# Redesigning a minibinder against FliT

The starting design is a 76-residue helical minibinder that rests its second and third helices against the flagellar protein FliT from Paenibacillus.

Target sequence: MAQTYQQYVQGWVDDYLDLYNFAAQLGDTHWQQEIMHTLKNKDQHVQSLLQQQLWQLFDSVNRKMLELFEQMRATQNQAEKETIREQVWELKLIRVEIVRKINAQDYYAAGI

Starting binder: DKKKIKKIFKKIEKAADQGAKEAKKKGNKKIYKLLKKALKLAKKFYKWVLKSGDPISKKLFIRLFKVAKKLIDLLN

Binder helix 2 runs from the target's Phe22 and Leu26, past Leu19 and Asp15, to Tyr8 and Trp12. The following loop lies near target His45 and Leu49, and helix 3 returns across target Tyr16 and Trp31.

All structures and outcomes here come from computation, and no affinity is measured. Each variant is built on the baseline, the best design so far. Edited residues always belong to the binder, and their contact partners to the target.

## Helix 2 and its neighbours

Lys37→Met replaces a lysine that lies against target Phe22 and hydrogen-bonds to Gln25. With this edit, the binder likely ranks above the starting design and becomes the baseline. Methionine keeps the Phe22 contact and gives up the hydrogen bond. An uncharged chain may suit this aromatic patch better, although contacts also shift around the loop.

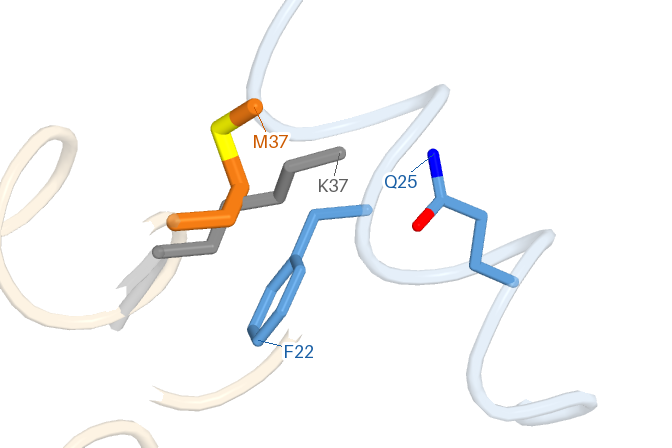
Lys37→Met beside target Phe22 and Gln25, with the old side chain gray, the new one orange and target residues blue. In every panel, a dashed line is a polar contact in that particular model; a bond that most other predictions lack is treated as absent in the text.

Leu34→Glu + Lys51→Val + Arg63→Ala alters contacts with target Phe22 and Leu26, with Gln53, and with Trp31 and Glu34, respectively. The combination is predicted to weaken binding greatly. No reliable bound arrangement emerges. Placing a charge on a hydrophobic patch and deleting the arginine's salt bridge are both plausible causes.

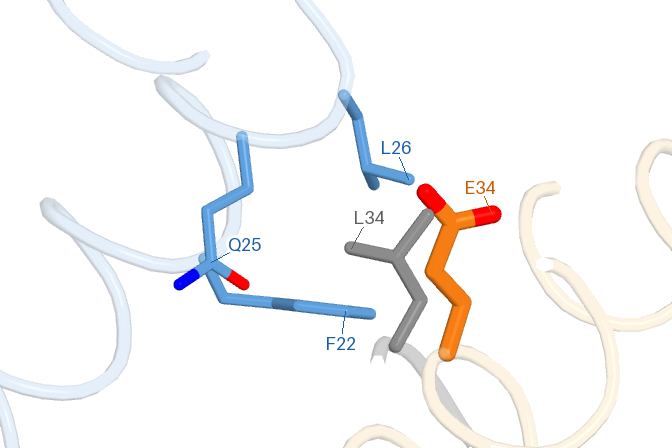
Leu34→Glu near target Phe22, Gln25 and Leu26.

In Leu41→Asn + Trp48→Tyr + Ser52→Ile + Asp54→Tyr, the leucine covers target Asp18, Leu19 and Phe22, and the tryptophan meets Tyr8, Gly11, Trp12 and Asp15. The serine touches Gln53 and the aspartate Leu49. This variant is a weaker predicted binder than the baseline. Binder Asn41 retains only Leu19, Tyr48 loses Tyr8, and Ile52 makes only glancing contact. Lost hydrophobic coverage may outweigh Tyr54's new contacts with target Trp12 and His45.

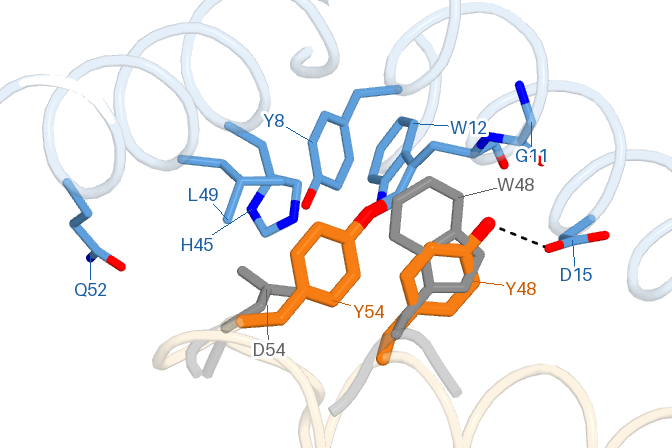
Trp48→Tyr + Asp54→Tyr among target Tyr8, Trp12, Asp15, His45 and Leu49.

Met37→Ala + Phe45→His + Arg63→Asn + Val67→Ala changes residues that together touch target Asp15, Tyr16, Leu19, Phe22, Leu26, Trp31 and Glu34. With these installed, the binder is expected to prove far inferior. Its placement becomes uncertain, probably because so much nonpolar surface and a salt bridge disappear together.

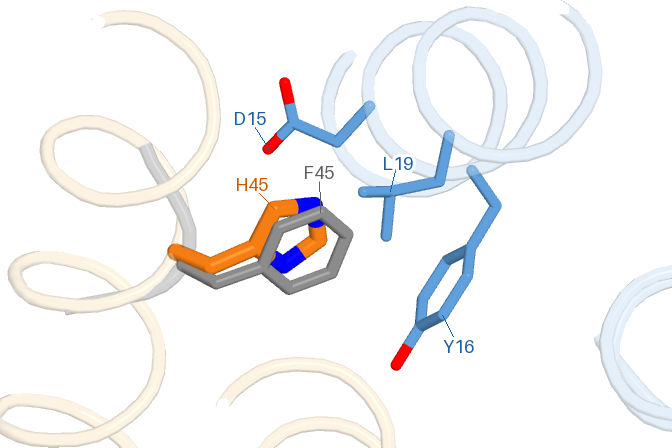
Phe45→His near target Asp15, Tyr16 and Leu19.

## The loop and helix 3

Asp54→Ser changes a loop residue resting on target Leu49. The binder likely ranks alongside the baseline. Serine only grazes Leu49 and Gln52, suggesting that the aspartate contributes little.

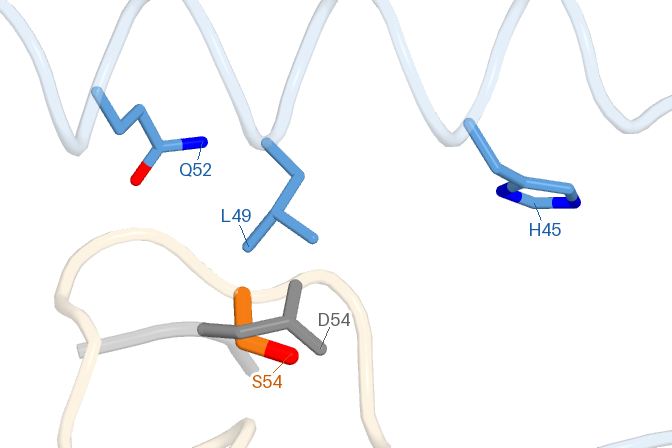
Asp54→Ser near target His45, Leu49 and Gln52.

Ser52→Thr + Leu60→Val + Arg63→Lys involves residues touching target Gln53, Leu19, and the Trp31–Glu34 pair, respectively. These edits leave predicted binding about as it is. Threonine meets Tyr8, valine touches Tyr16 and Leu19, and lysine keeps Trp31 while pairing with Asp28. Each retains much of the old chemistry, which may explain the tolerance.

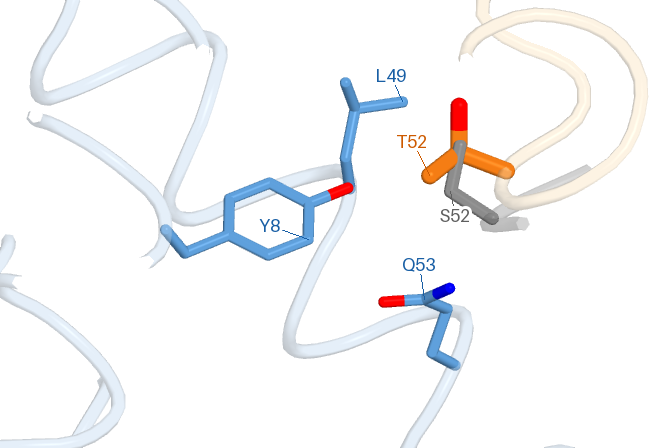
Ser52→Thr near target Tyr8, Leu49 and Gln53.

Leu64→Met replaces a leucine lying against target Phe22 and Trp31. The variant is essentially no different from the baseline in modelled binding. Methionine keeps only Trp31, but binder Leu60 now touches that ring too, perhaps compensating.

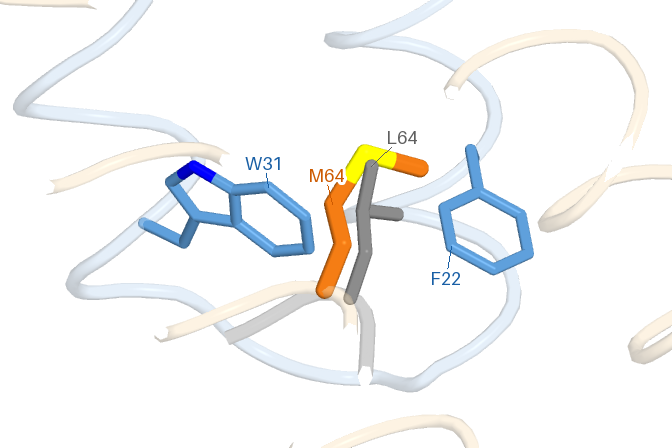
Leu64→Met beside target Phe22 and Trp31.

Ser52→Thr + Asp54→Ser + Ser57→Glu combines residues touching target Gln53 and Leu49 with a serine that has no consistent partner. With these installed, the binder is expected to prove superior, and all three carry forward. Binder Glu57 hydrogen-bonds to target Trp12, Tyr16 and His45, while Thr52 and Ser54 form backbone hydrogen bonds with Gln56 and Gln52.

Glutamate is the likeliest contributor: its longer chain brings a carboxylate to a cluster of hydrogen-bond donors, and the other two edits have each appeared in neutral variants. It is not tested alone, however.

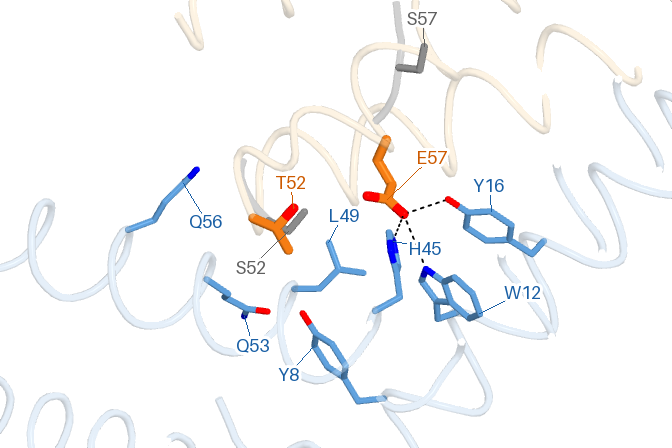
Ser52→Thr + Ser57→Glu among target Trp12, Tyr16, His45, Leu49 and Gln56.

In Ala38→Glu + Leu50→Ile + Lys51→Leu + Ser54→Tyr, the old residues respectively touch target Phe22, graze Gln56, touch Gln53 and hydrogen-bond to Gln52. The binder likely ranks below the baseline. Positions 50 and 51 have no lasting contacts, Tyr54 lies on Leu49, and binder Glu57 loses its bond to Trp12. That loss, or the new charge against target Phe22, could be responsible.

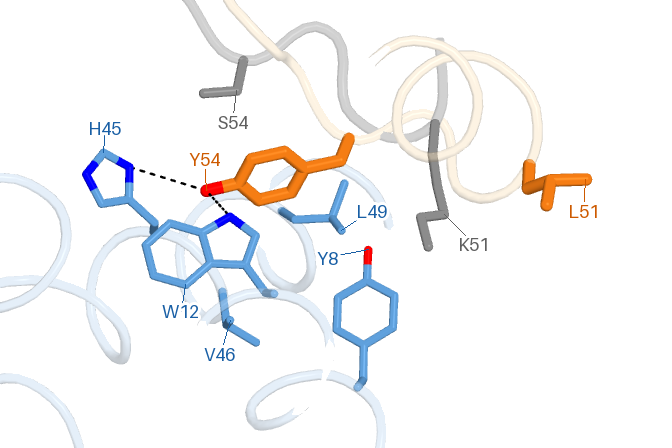
Ser54→Tyr + Lys51→Leu near target Trp12, His45 and Leu49, with the old binder laid onto the new pose.

## Charged contacts and the interface rim

Ile5→Thr + Lys44→Arg + Arg63→Lys changes one residue outside the interface and two that form salt bridges, Lys44 with target Asp15 and Asp18, and Arg63 with Asp28 and Glu34. The edits leave predicted binding roughly unchanged. The new basic residues retain Asp15 and Asp28, respectively, so one acidic partner apiece may suffice.

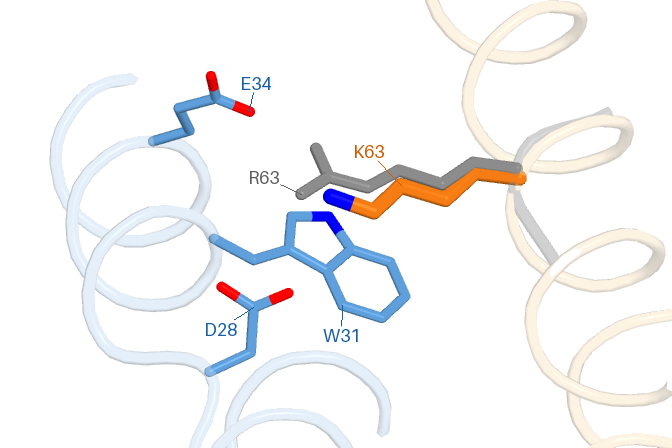
Arg63→Lys beside target Asp28, Trp31 and Glu34.

Ser54→Thr adds a methyl group to the residue making a backbone hydrogen bond with target Gln52. The variant is a weaker predicted binder than the baseline. That bond disappears, as do binder Trp48's contact with Leu49 and Lys51's with Gln53. Serine also does without the bond in some neutral variants, so the branched side chain more probably disturbs the loop's overall fit.

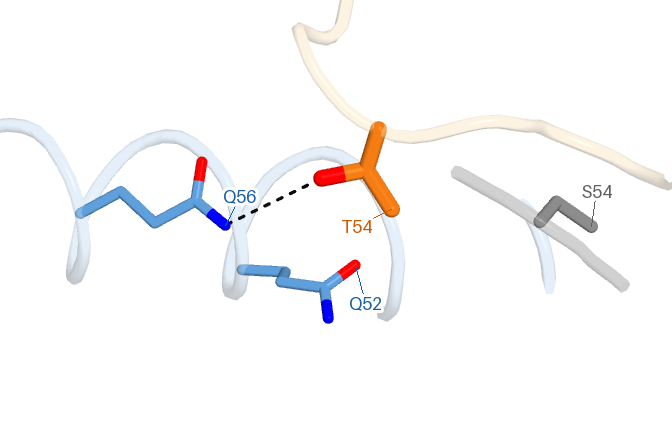
Ser54→Thr near target Gln52 and Gln56, with the old binder laid onto the new pose.

In Lys2→Arg + Leu34→Ile + Leu50→Lys + Leu60→Glu, the lysine sits near the target's like-charged Arg63. The leucines respectively cover Phe22 and Leu26, brush Gln56, and cover Tyr16, Leu19 and Trp31. With these installed, the binder is expected to prove about equivalent. Isoleucine keeps Phe22, while binder Glu60 keeps Tyr16 and Leu19 and hydrogen-bonds to Trp31. That bond may offset its proximity to the target's acidic Glu34.

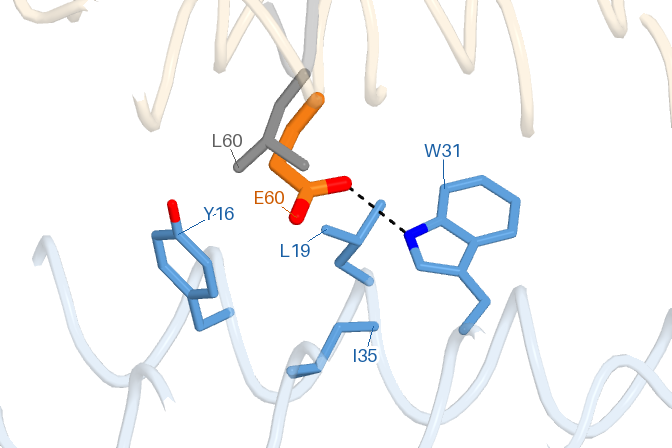
Leu60→Glu among target Tyr16, Leu19, Trp31 and Ile35.

Trp48→Arg removes a ring that contacts target Tyr8, Trp12 and Leu49 and hydrogen-bonds to Asp15. The binder likely ranks level with the baseline. Arginine still lies against Trp12 and forms a salt bridge with Asp15, apparently making up for the lost packing.

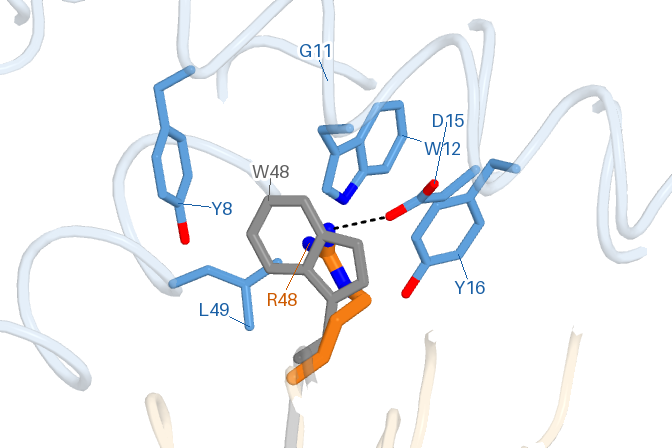
Trp48→Arg near target Tyr8, Trp12, Asp15 and Leu49.

Arg63→Lys, now alone, changes the residue that rests on target Trp31 and pairs with Asp28 and Glu34. It leaves predicted binding about the same. Lysine keeps Trp31 and Asp28, suggesting that the Glu34 salt bridge is dispensable.

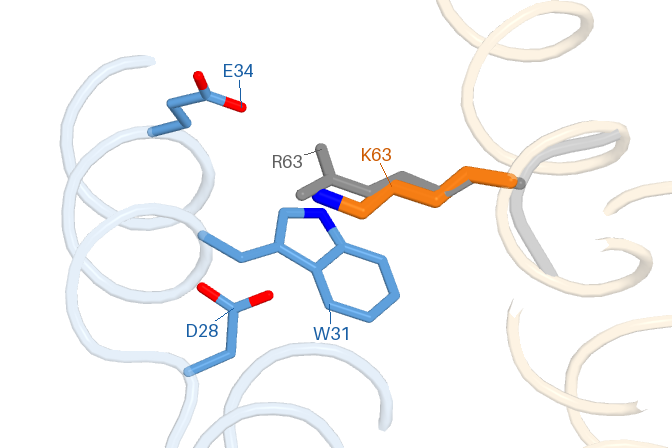
Arg63→Lys with target Asp28, Trp31 and Glu34.

## Around target Tyr16 and Trp31

Ala38→Val + Phe45→Met + Glu57→Arg + Arg63→Gln alters contacts with target Phe22, the Tyr16–Leu19 surface, the donor cluster and the acids beside Trp31. This variant is a much weaker predicted binder than the baseline. It has no dependable docked position. Arginine cannot accept hydrogen bonds as glutamate does, and glutamine cannot form salt bridges, but the four effects cannot be separated.

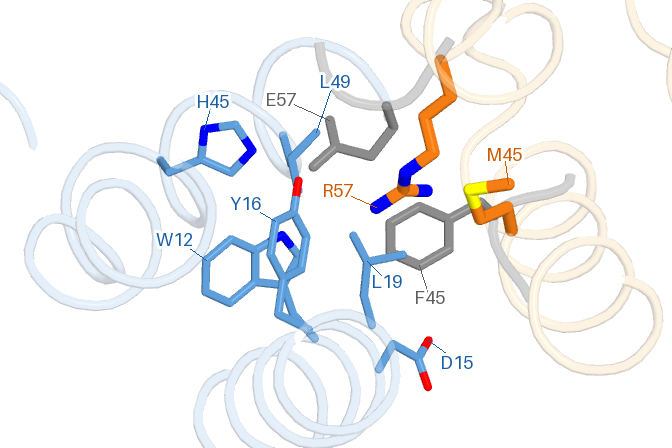
Glu57→Arg + Phe45→Met near target Trp12, Tyr16, Leu19 and His45, with the variant laid onto the earlier design's pose.

In Thr52→Tyr + Ser54→Tyr + Leu60→Met + Arg63→Gly, the first two residues form backbone hydrogen bonds with target Gln56 and Gln52. The leucine covers Tyr16, Leu19 and Trp31, and the arginine pairs with Asp28 and Glu34. With these installed, the binder is expected to prove far inferior. Methionine extends to Ile35 and binder Lys59 picks up Glu34, but glycine forms no salt bridge and scarcely reaches Trp31. The tyrosines may also displace binder Glu57, which stops packing against Tyr16 and Leu49.

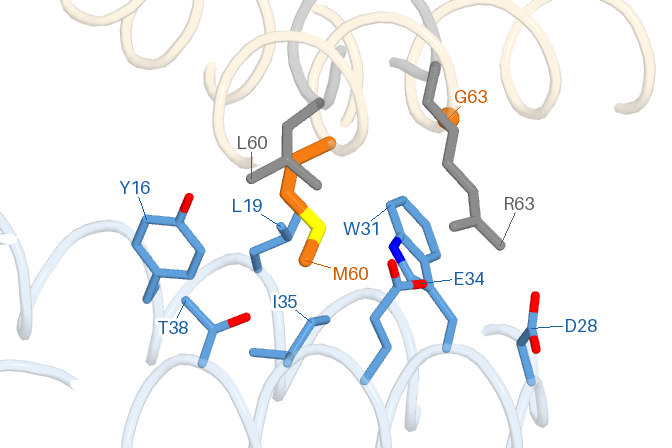
Leu60→Met + Arg63→Gly near target Asp28, Trp31, Glu34 and Ile35.

In Lys33→Leu + Leu50→Tyr + Lys51→Trp + Leu60→Tyr, the first two residues only skim target Gln25 and Gln56. Lys51 touches Gln53, and Leu60 covers Tyr16, Leu19 and Trp31. The binder likely ranks above the baseline, and all four edits are kept.

Binder Tyr60 retains the leucine's contacts, reaches target Ile35 and Thr38, and hydrogen-bonds to Thr38 and the Glu34 backbone. Binder Trp51 adds target Leu57, while Leu33 and Tyr50 make little or no contact. The rings at 51 and 60 probably explain the gain, though neither is isolated.

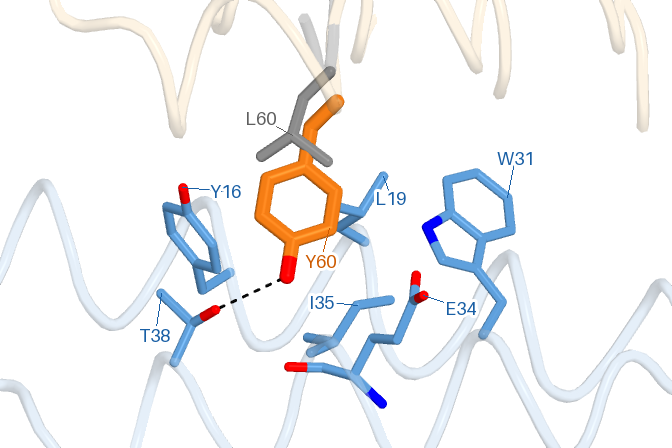
Leu60→Tyr among target Tyr16, Leu19, Trp31, Glu34, Ile35 and Thr38.

## What FliT wants from a binder

The best design carries Lys33→Leu + Lys37→Met + Leu50→Tyr + Lys51→Trp + Ser52→Thr + Asp54→Ser + Ser57→Glu + Leu60→Tyr. Its modelled interface is confident, and its predicted binding is far better than the starting design's.

Best design: DKKKIKKIFKKIEKAADQGAKEAKKKGNKKIYLLLKMALKLAKKFYKWVYWTGSPIEKKYFIRLFKVAKKLIDLLN

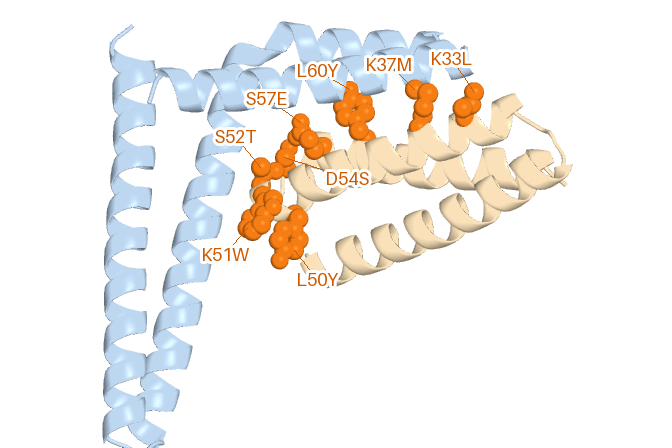
The whole final complex, with the target pale blue, the binder pale orange and side chains that differ from the start as orange spheres.

The predictions favor a continuous nonpolar face over target Tyr16, Leu19, Phe22, Leu26 and Trp31, supplied by binder Leu34, Met37, Ala38, Leu41, Phe45, Leu64 and Val67. They favor glutamate at 57 for the target's Trp12–Tyr16–His45 cluster, tyrosine at 60 reaching Thr38, and tryptophan at 51 against target Leu57.

Lysine or arginine serves at binder positions 44 and 63, facing the target's acids. Position 48 accepts tryptophan or arginine, both able to lie on Trp12 and bond to Asp15.

The predictions argue against threonine at 54, where serine or aspartate is accepted. More tentatively, since these occur only in combinations, they disfavor tyrosine at 54, an uncharged residue at 63, acids facing target Phe22, and small or polar replacements along the nonpolar face.